# A nanobody against an Actinomycetes thioesterase-like domain

The binder covers a patch of the target where a helical stretch lies beside an exposed β-strand. The target is a fluoroacetyl-CoA-specific thioesterase-like domain-containing protein from Actinomycetes, and the binder is a 124-residue nanobody.

Target: MVREDDCATRWGNDGLMVLSTPAMLGLMEQTCVEVLAPVLAAGEMTVGVGVTLTHAAVAGCGEPVAYRVALTVVGRDVDVDFTVVGPTGTVLGHGSHRRRVVDRAAFLRRLPPPTG

Starting binder: QVQLQESGGGLVQAGDSLRLSCAASGRISSSWSMGWFRQAPGKEREFVAGIGGKSGSTHYADFVKGRFTISRDNVKNTVYLQMNSLKPEDTAVYYCAAIRDYLTPYGPVTLTYWGQGTQVTVSS

Modelled complex:
């Protein structure tokens, strides 16, 4: 469902708003987090390595959307292919995320200590 | 780490049989639909056969024409593709896939998790 907060622009007084490219990317990221959890072991997380997005068509606020997500895992690399589709099957956008599975504790240990 | 592991590929002669196996991890359960896809060089990945997670119903691409049979062993969490009467045009990398539908706050999601693939080569 396209929410008003996800819309980038408004057109005139008809109240038409459309899903923004940044919001589409955010929705894809949130959906990815939901569907990756079953493929991670306890104590694992993923970190992003790269992203692509093509915003192919306009969706108005309130229009239902669906997601097609394909995961490929090779070792610690996770390739995620996303397609966002509208109610008639129209491709609204598609993209990919490359992510890497890491041990959460080990990854956090490599970060600089927090200031404060 | 590896959630789907294919095996059983190889080089065979036309007319031979092969049985592919795909072992799923415990987190990919029998409630997931599973299937086989294949990809020949320079072609798009295409559906071969599927088995429904809840229903156990089987589905086949038209080109299979009764030559291939998909089955599942829920105890071993393993899906098989029995391939009989193999032809040179069956030469491809065969991928196991696990498929699950979710409802999320962001909308419905169809998730496909892919295996690494196993090569099948059928010589004339």
């Amino acid at each position: 469902m396209v929410r008003e907060d996800d819309c980038a622009t408004r057109w005139g007084n008809d109240g038409l708003m459309v899903l923004s490219t940044p919001a589409m990317l955010g929705l894809m990221e949130q959906t990815c987090v939901e569907v990756l959890a079953p493929v991670l072991a306890a104590g694992e997380m993923t970190v992003g390595v790269g992203v692509t997005l093509t915003h192919a068509a306009v969706a108005g606020c309130g229009e239902p959307v669906a997601y097609r997500v394909a995961l490929t895992v090779v070792g610690r690399d996770v390739d995620v292919d996303f397609t966002v589709v509208g109610p008639t099957g129209t491709v609204l956008g598609h993209g990919s995320h490359r992510r890497r599975v890491v041990d959460r504790a080990a990854f956090l240990r490599r970060l600089p200590p927090p200031t404060g | 780490q590896v959630q789907l592991q294919e095996s059983g590929g190889g080089l065979v002669q036309a007319g031979d049989s092969l049985r592919l196996s795909c072992a799923a991890s415990g987190r990919i359960s029998s409630s997931w639909s599973m299937g086989w896809f294949r990809q020949a060089p320079g072609k798009e990945r295409e559906f071969v056969a599927g088995i429904g997670g809840k229903s156990g119903s089987t589905h086949y691409a038209d080109f299979v024409k009764g030559r291939f049979t998909i089955s599942r062993d829920n105890v071993k969490n393993t899906v098989y593709l029995q391939m009989n009467s193999l032809k040179p045009e069956d030469t491809a990398v065969y991928y196991c896939a696990a498929i699950r539908d979710y409802l999320t706050p962001y909308g419905p999601v169809t998730l496909t998790y892919w295996g690494q693939g196993t090569q099948v080569t059928v010589s004339s």

Nothing here is measured: the structures are predicted, and each effect is judged by the model's score for the interface. Numbering runs sequentially along each chain, not by an antibody scheme.

Initially, the binder's CDR3 and the adjoining W114 pair backbone to backbone with target Y67, V69 and L71. Binder R27, in CDR1, reaches target A37 and P38. Each candidate is compared with the baseline, the best design so far. Mutations always refer to the binder.

## Candidate 1

S29→D + K54→G leaves predicted binding about the same. Neither position, in CDR1 and CDR2 respectively, touches the target steadily before or after, which probably explains the indifference. Binder Y106 gains a contact with target E34, but the baseline stays.

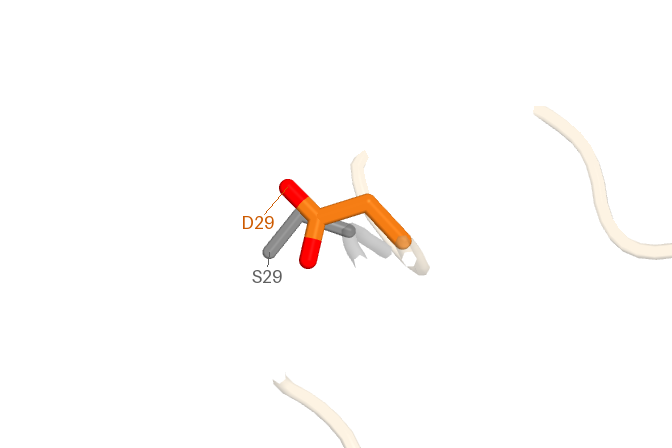
S29→D, with the old side chain gray and the new one orange; target residues, blue in the close-ups, are too distant to appear here. These views use one predicted model apiece and draw its polar contacts as dashes; some don't hold up in repeat predictions, and the text doesn't count them.

## Candidate 2

R27→Y + T110→S + L111→Y + T112→S is far inferior by the score, and the model cannot place the binder reliably. In the baseline, L111 rests against target V35, V69 and L71, between two threonines that pair with the strand. Tyrosine may crowd that spot and serine forms strands less readily than threonine, but the mutations cannot be separated.

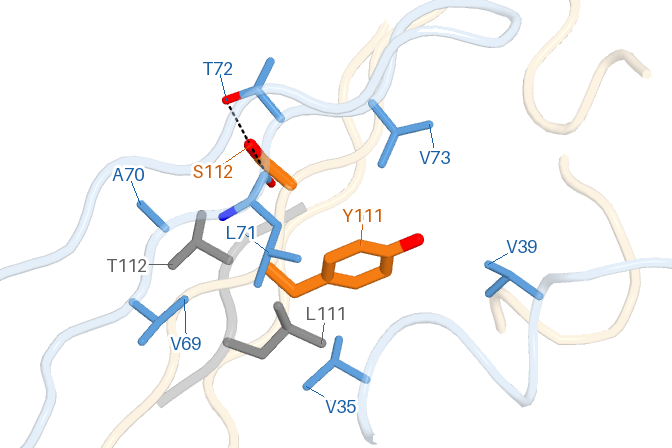
L111→Y and T112→S beside target V35, V39 and V69 through V73.

## Candidate 3

P108→D is favored by the calculation and becomes the baseline. In CDR3, the proline touches target A66 and forms a backbone hydrogen bond with Y67; the aspartate's backbone bonds with both Y67 and V69. The pose shifts: binder T110 now pairs with target V69 and L71, and T112 with L71 and V73. Binder Y106 pairs with the Y67 backbone, and R27 reaches target L40.

Proline lacks a backbone NH, so replacing it plausibly permits fuller strand pairing. Nothing in the contacts points to a role for the negative charge.

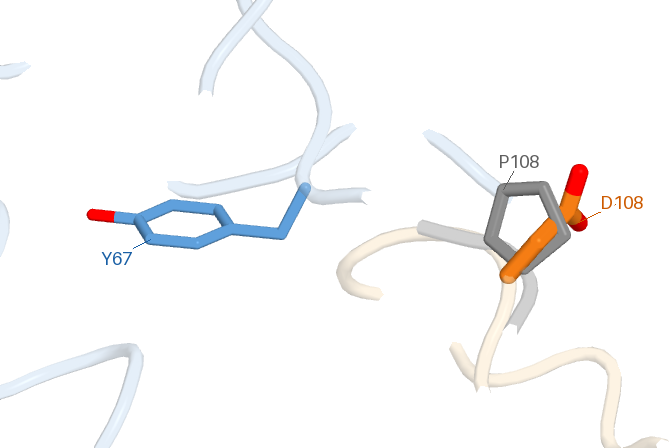
P108→D near target Y67, with the old binder laid onto the new pose.

## Candidate 4

With R27→K + P105→H + T110→M + Y113→V, predicted binding is weaker. Binder R27 lies along target V39, L40 and A41 and hydrogen-bonds to the L40 backbone, whereas lysine contacts only P38. Binder V113 keeps target V73 but loses V39. M110 preserves the backbone pairing, and H105 just grazes target E34. Thinner coverage around target V39 may contribute to the decline.

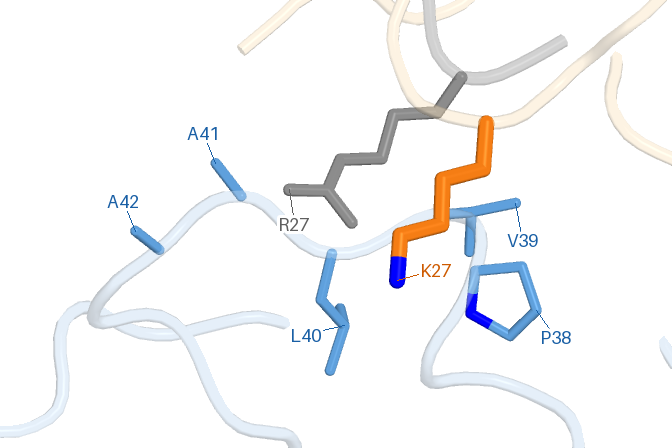
R27→K beside target P38 through A42.

## Candidate 5

Y106→R + D108→P is inferior by the score. Binder R106 gains a salt bridge with target E34 and contacts with M1, Q30 and Y67, but gives up the backbone pairing with Y67. Proline drops the bond to target V69, the pose shifts, and binder R27 loses target L40. The new charge pair apparently does not make up for the disturbed strand.

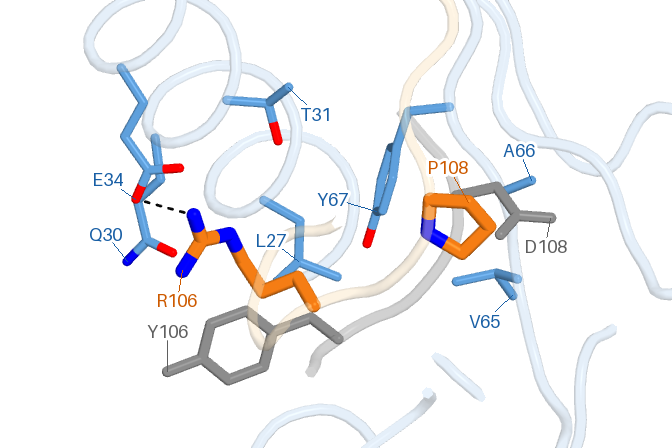
Y106→R and D108→P near target L27, Q30, E34, A66 and Y67, with the old binder laid onto the new pose.

## Candidate 6

The calculation strongly disfavors R27→I + L111→W and finds no dependable pose. Isoleucine cannot supply arginine's side-chain hydrogen bond to target L40. Tryptophan may be too large for the space leucine fills among target V35, L36 and L71. Either could be responsible.

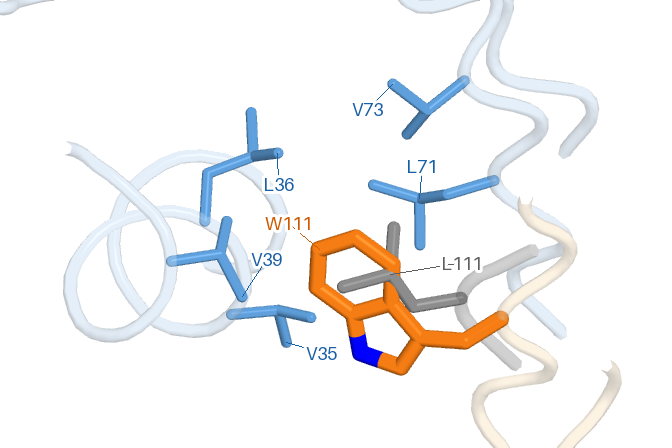
L111→W among target V35, L36, V39, L71 and V73.

## Candidate 7

G107→P + D108→L makes predicted binding much weaker. Binder P107 contacts target T31 and Y67, where glycine only brushes Y67. L108 keeps both backbone bonds and adds contact with target R68. However, binder Y106 loses target L27 and its pairing with Y67. Proline's rigid ring may distort the start of the strand, although leucine's part is unresolved.

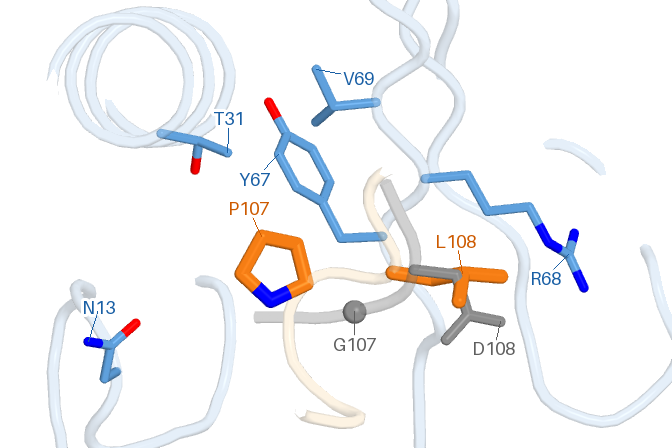
G107→P and D108→L near target T31, Y67, R68 and V69.

## Candidate 8

By the score, Y102→E + T104→Y + L111→G + Y113→W is far inferior. Binder E102 loses target V35, while Y104 picks up E34 and V35. W113 retains tyrosine's partners, target V39 and V73. Glycine at 111 keeps only a faint contact with target L71, likely leaving a hole between helix and strand that the aromatics do not fill.

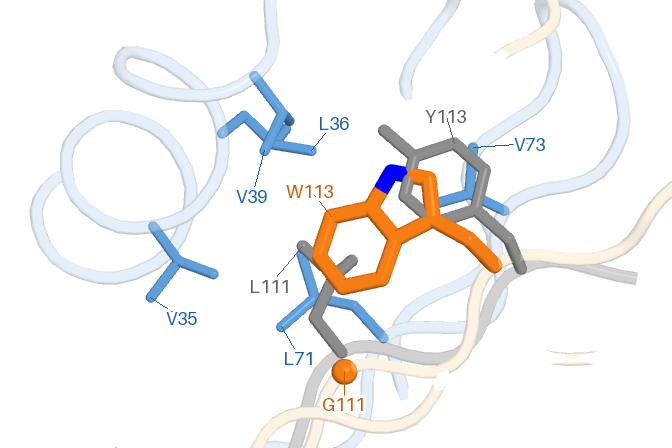
Y113→W and L111→G beside target V35, L36, V39, L71 and V73.

## Candidate 9

W32→Y + D108→P is disfavored by the calculation. In CDR1, tyrosine loses tryptophan's contact with target V39. Proline again shifts the pose and removes the bond to target V69, while binder T110 loses its bond to L71. This largely reverses candidate 3, consistent with a need for a backbone NH at 108.

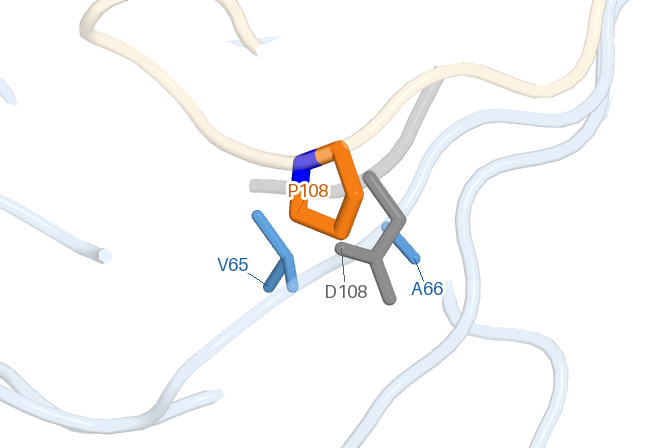
D108→P near target V65 and A66, with the old binder laid onto the new pose.

## Candidate 10

Y113→R alone gives much weaker predicted binding, with no trustworthy pose. The tyrosine lies against target V39 and V73. These valines offer no partner for a positive charge, so burying arginine there is probably costly.

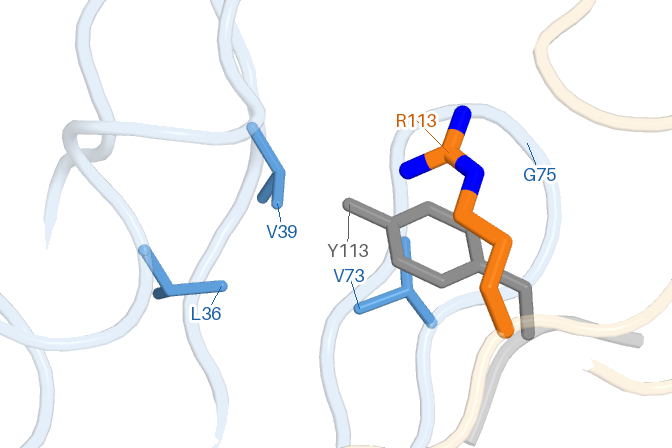
Y113→R near target L36, V39, V73 and G75.

## Candidate 11

L111→V + T112→I is strongly disfavored by the calculation, and the binder's placement becomes uncertain. Valine may be too short to span target V35, L36 and L71 as leucine does. Isoleucine could in principle keep threonine's backbone bonds to target L71 and V73, but it removes a hydroxyl, and its effect is not isolated.

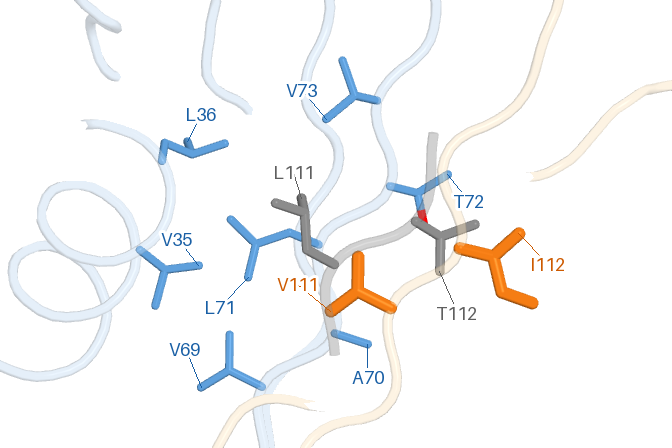
L111→V and T112→I near target V35, L36 and V69 through V73, with the variant laid onto the earlier pose.

## Candidate 12

For R27→Y + Y102→F + G107→W + L111→D, predicted binding is far weaker and no reliable pose emerges. Aspartate puts a charge where leucine meets hydrophobic target V35, L36 and L71, making it a likely culprit. The loss of binder R27 and the added bulk at 107 could also matter.

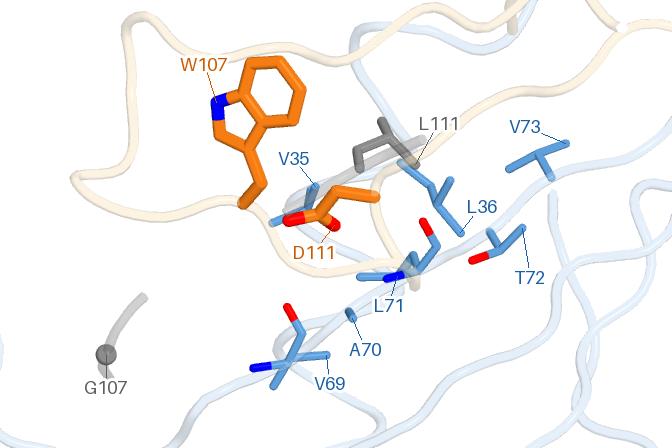
L111→D and G107→W with target V35, L36 and V69 through V73, the variant laid onto the earlier pose.

## Candidate 13

R27→Y + Y106→L + T110→Y + T112→Y is much inferior by the score, leaving the pose unresolved. The mutations replace the arginine that bonds to target L40 and three residues paired with the target strand. Backbone bonds do not require a particular side chain, so those contacts alone do not explain the result.

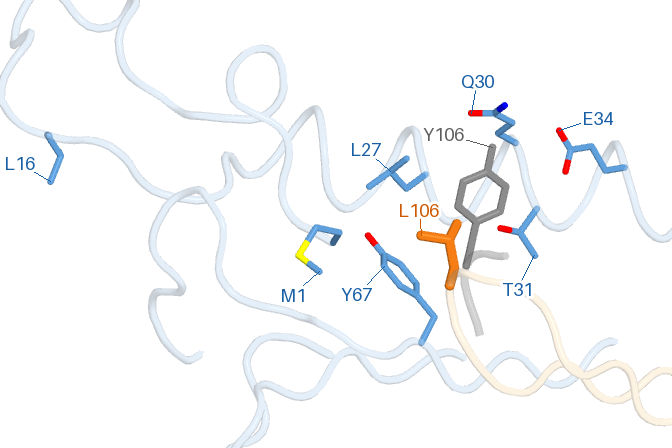
Y106→L near target L27, Q30, T31, E34 and Y67.

## Candidate 14

Predicted binding is stronger with M34→L + Y113→L, and both are carried forward. Binder position 34, in CDR1, has no steady target contact either way. L113 keeps target V73 but loses V39, and binder L111 loses target L36. The contacts do not explain the gain; better packing within the nanobody or a better aliphatic fit at 113 is possible.

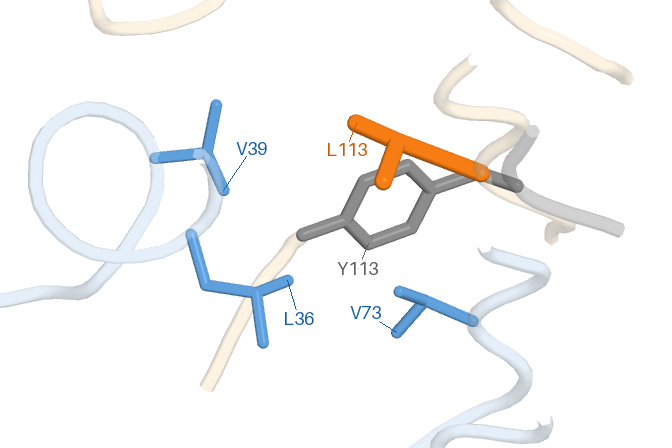
Y113→L beside target L36, V39 and V73.

## Candidate 15

Y102→I + Y106→T + G107→Y + L113→I is superior by the score and becomes the baseline. Binder I102 keeps target V35, and T106 keeps the backbone bond to Y67. Y107 lies against target T31, V35 and Y67, covering surface that glycine leaves open. I113 reaches target V39 as well as V73, while binder L111 loses V39. Fuller packing with intact strand pairing plausibly helps, though no single mutation can be credited.

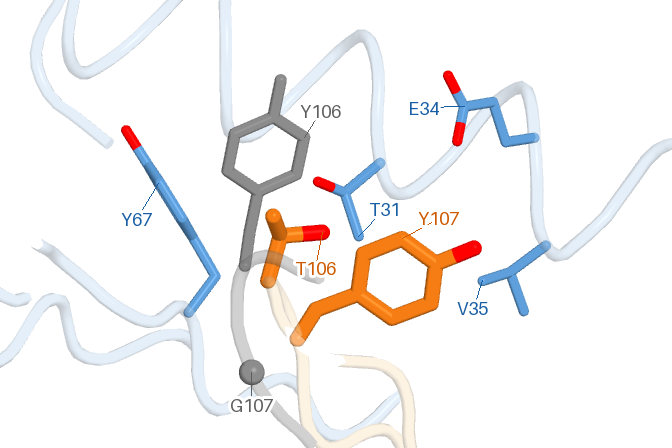
Y106→T and G107→Y beside target T31, E34, V35 and Y67.

## Candidate 16

The calculation heavily disfavors R27→S + V109→P + L111→P + T112→I, with no convincing pose. Serine is probably too short to cover target V39, L40 and A41. Two prolines, replacing side chains that contact target V35, V69 and L71, are likely to deform the binder's strand.

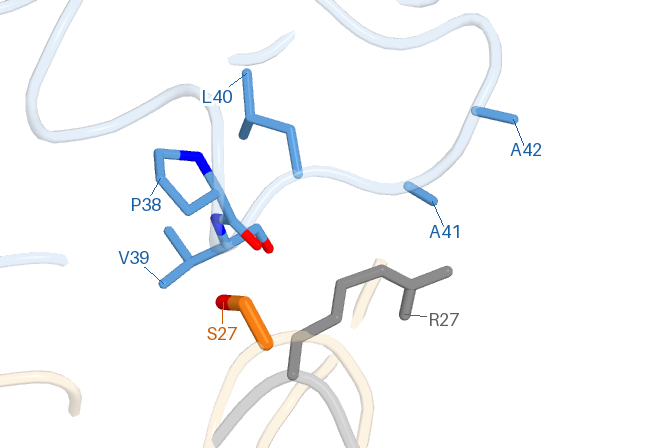
R27→S beside target P38 through A42, with the variant laid onto the earlier pose.

## The best design

Candidate 15 is the best overall, far superior to the start by the score, with a confidently predicted interface. It carries M34→L + Y102→I + Y106→T + G107→Y + P108→D + Y113→I.

Final binder: QVQLQESGGGLVQAGDSLRLSCAASGRISSSWSLGWFRQAPGKEREFVAGIGGKSGSTHYADFVKGRFTISRDNVKNTVYLQMNSLKPEDTAVYYCAAIRDILTPTYDVTLTIWGQGTQVTVSS

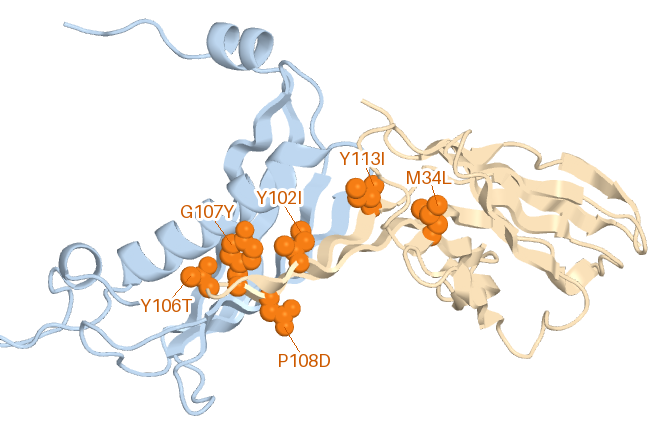
The final complex, with the target pale blue, the binder pale orange and side chains that differ from the start as orange spheres.

## What this target wants

The predictions favor a continuous strand, with the backbones of binder residues 106, 108, 110, 112 and 114 pairing with target Y67, V69, L71 and V73. Position 108 appears to need a backbone NH, and threonine suits 106, 110 and 112.

The intervening side chains form a hydrophobic face: Y107 against target T31, V35 and Y67; V109 against V35 and V69; L111 against V35 and L71; and I113 against V39 and V73. Binder I102 adds cover on target V35, W32 on V39, and R27 along V39 through A41.

The predictions argue against proline within the strand and against arginine at 113. They also favor keeping L111 and R27: every candidate replacing either is inferior by the score, though each carries other mutations too.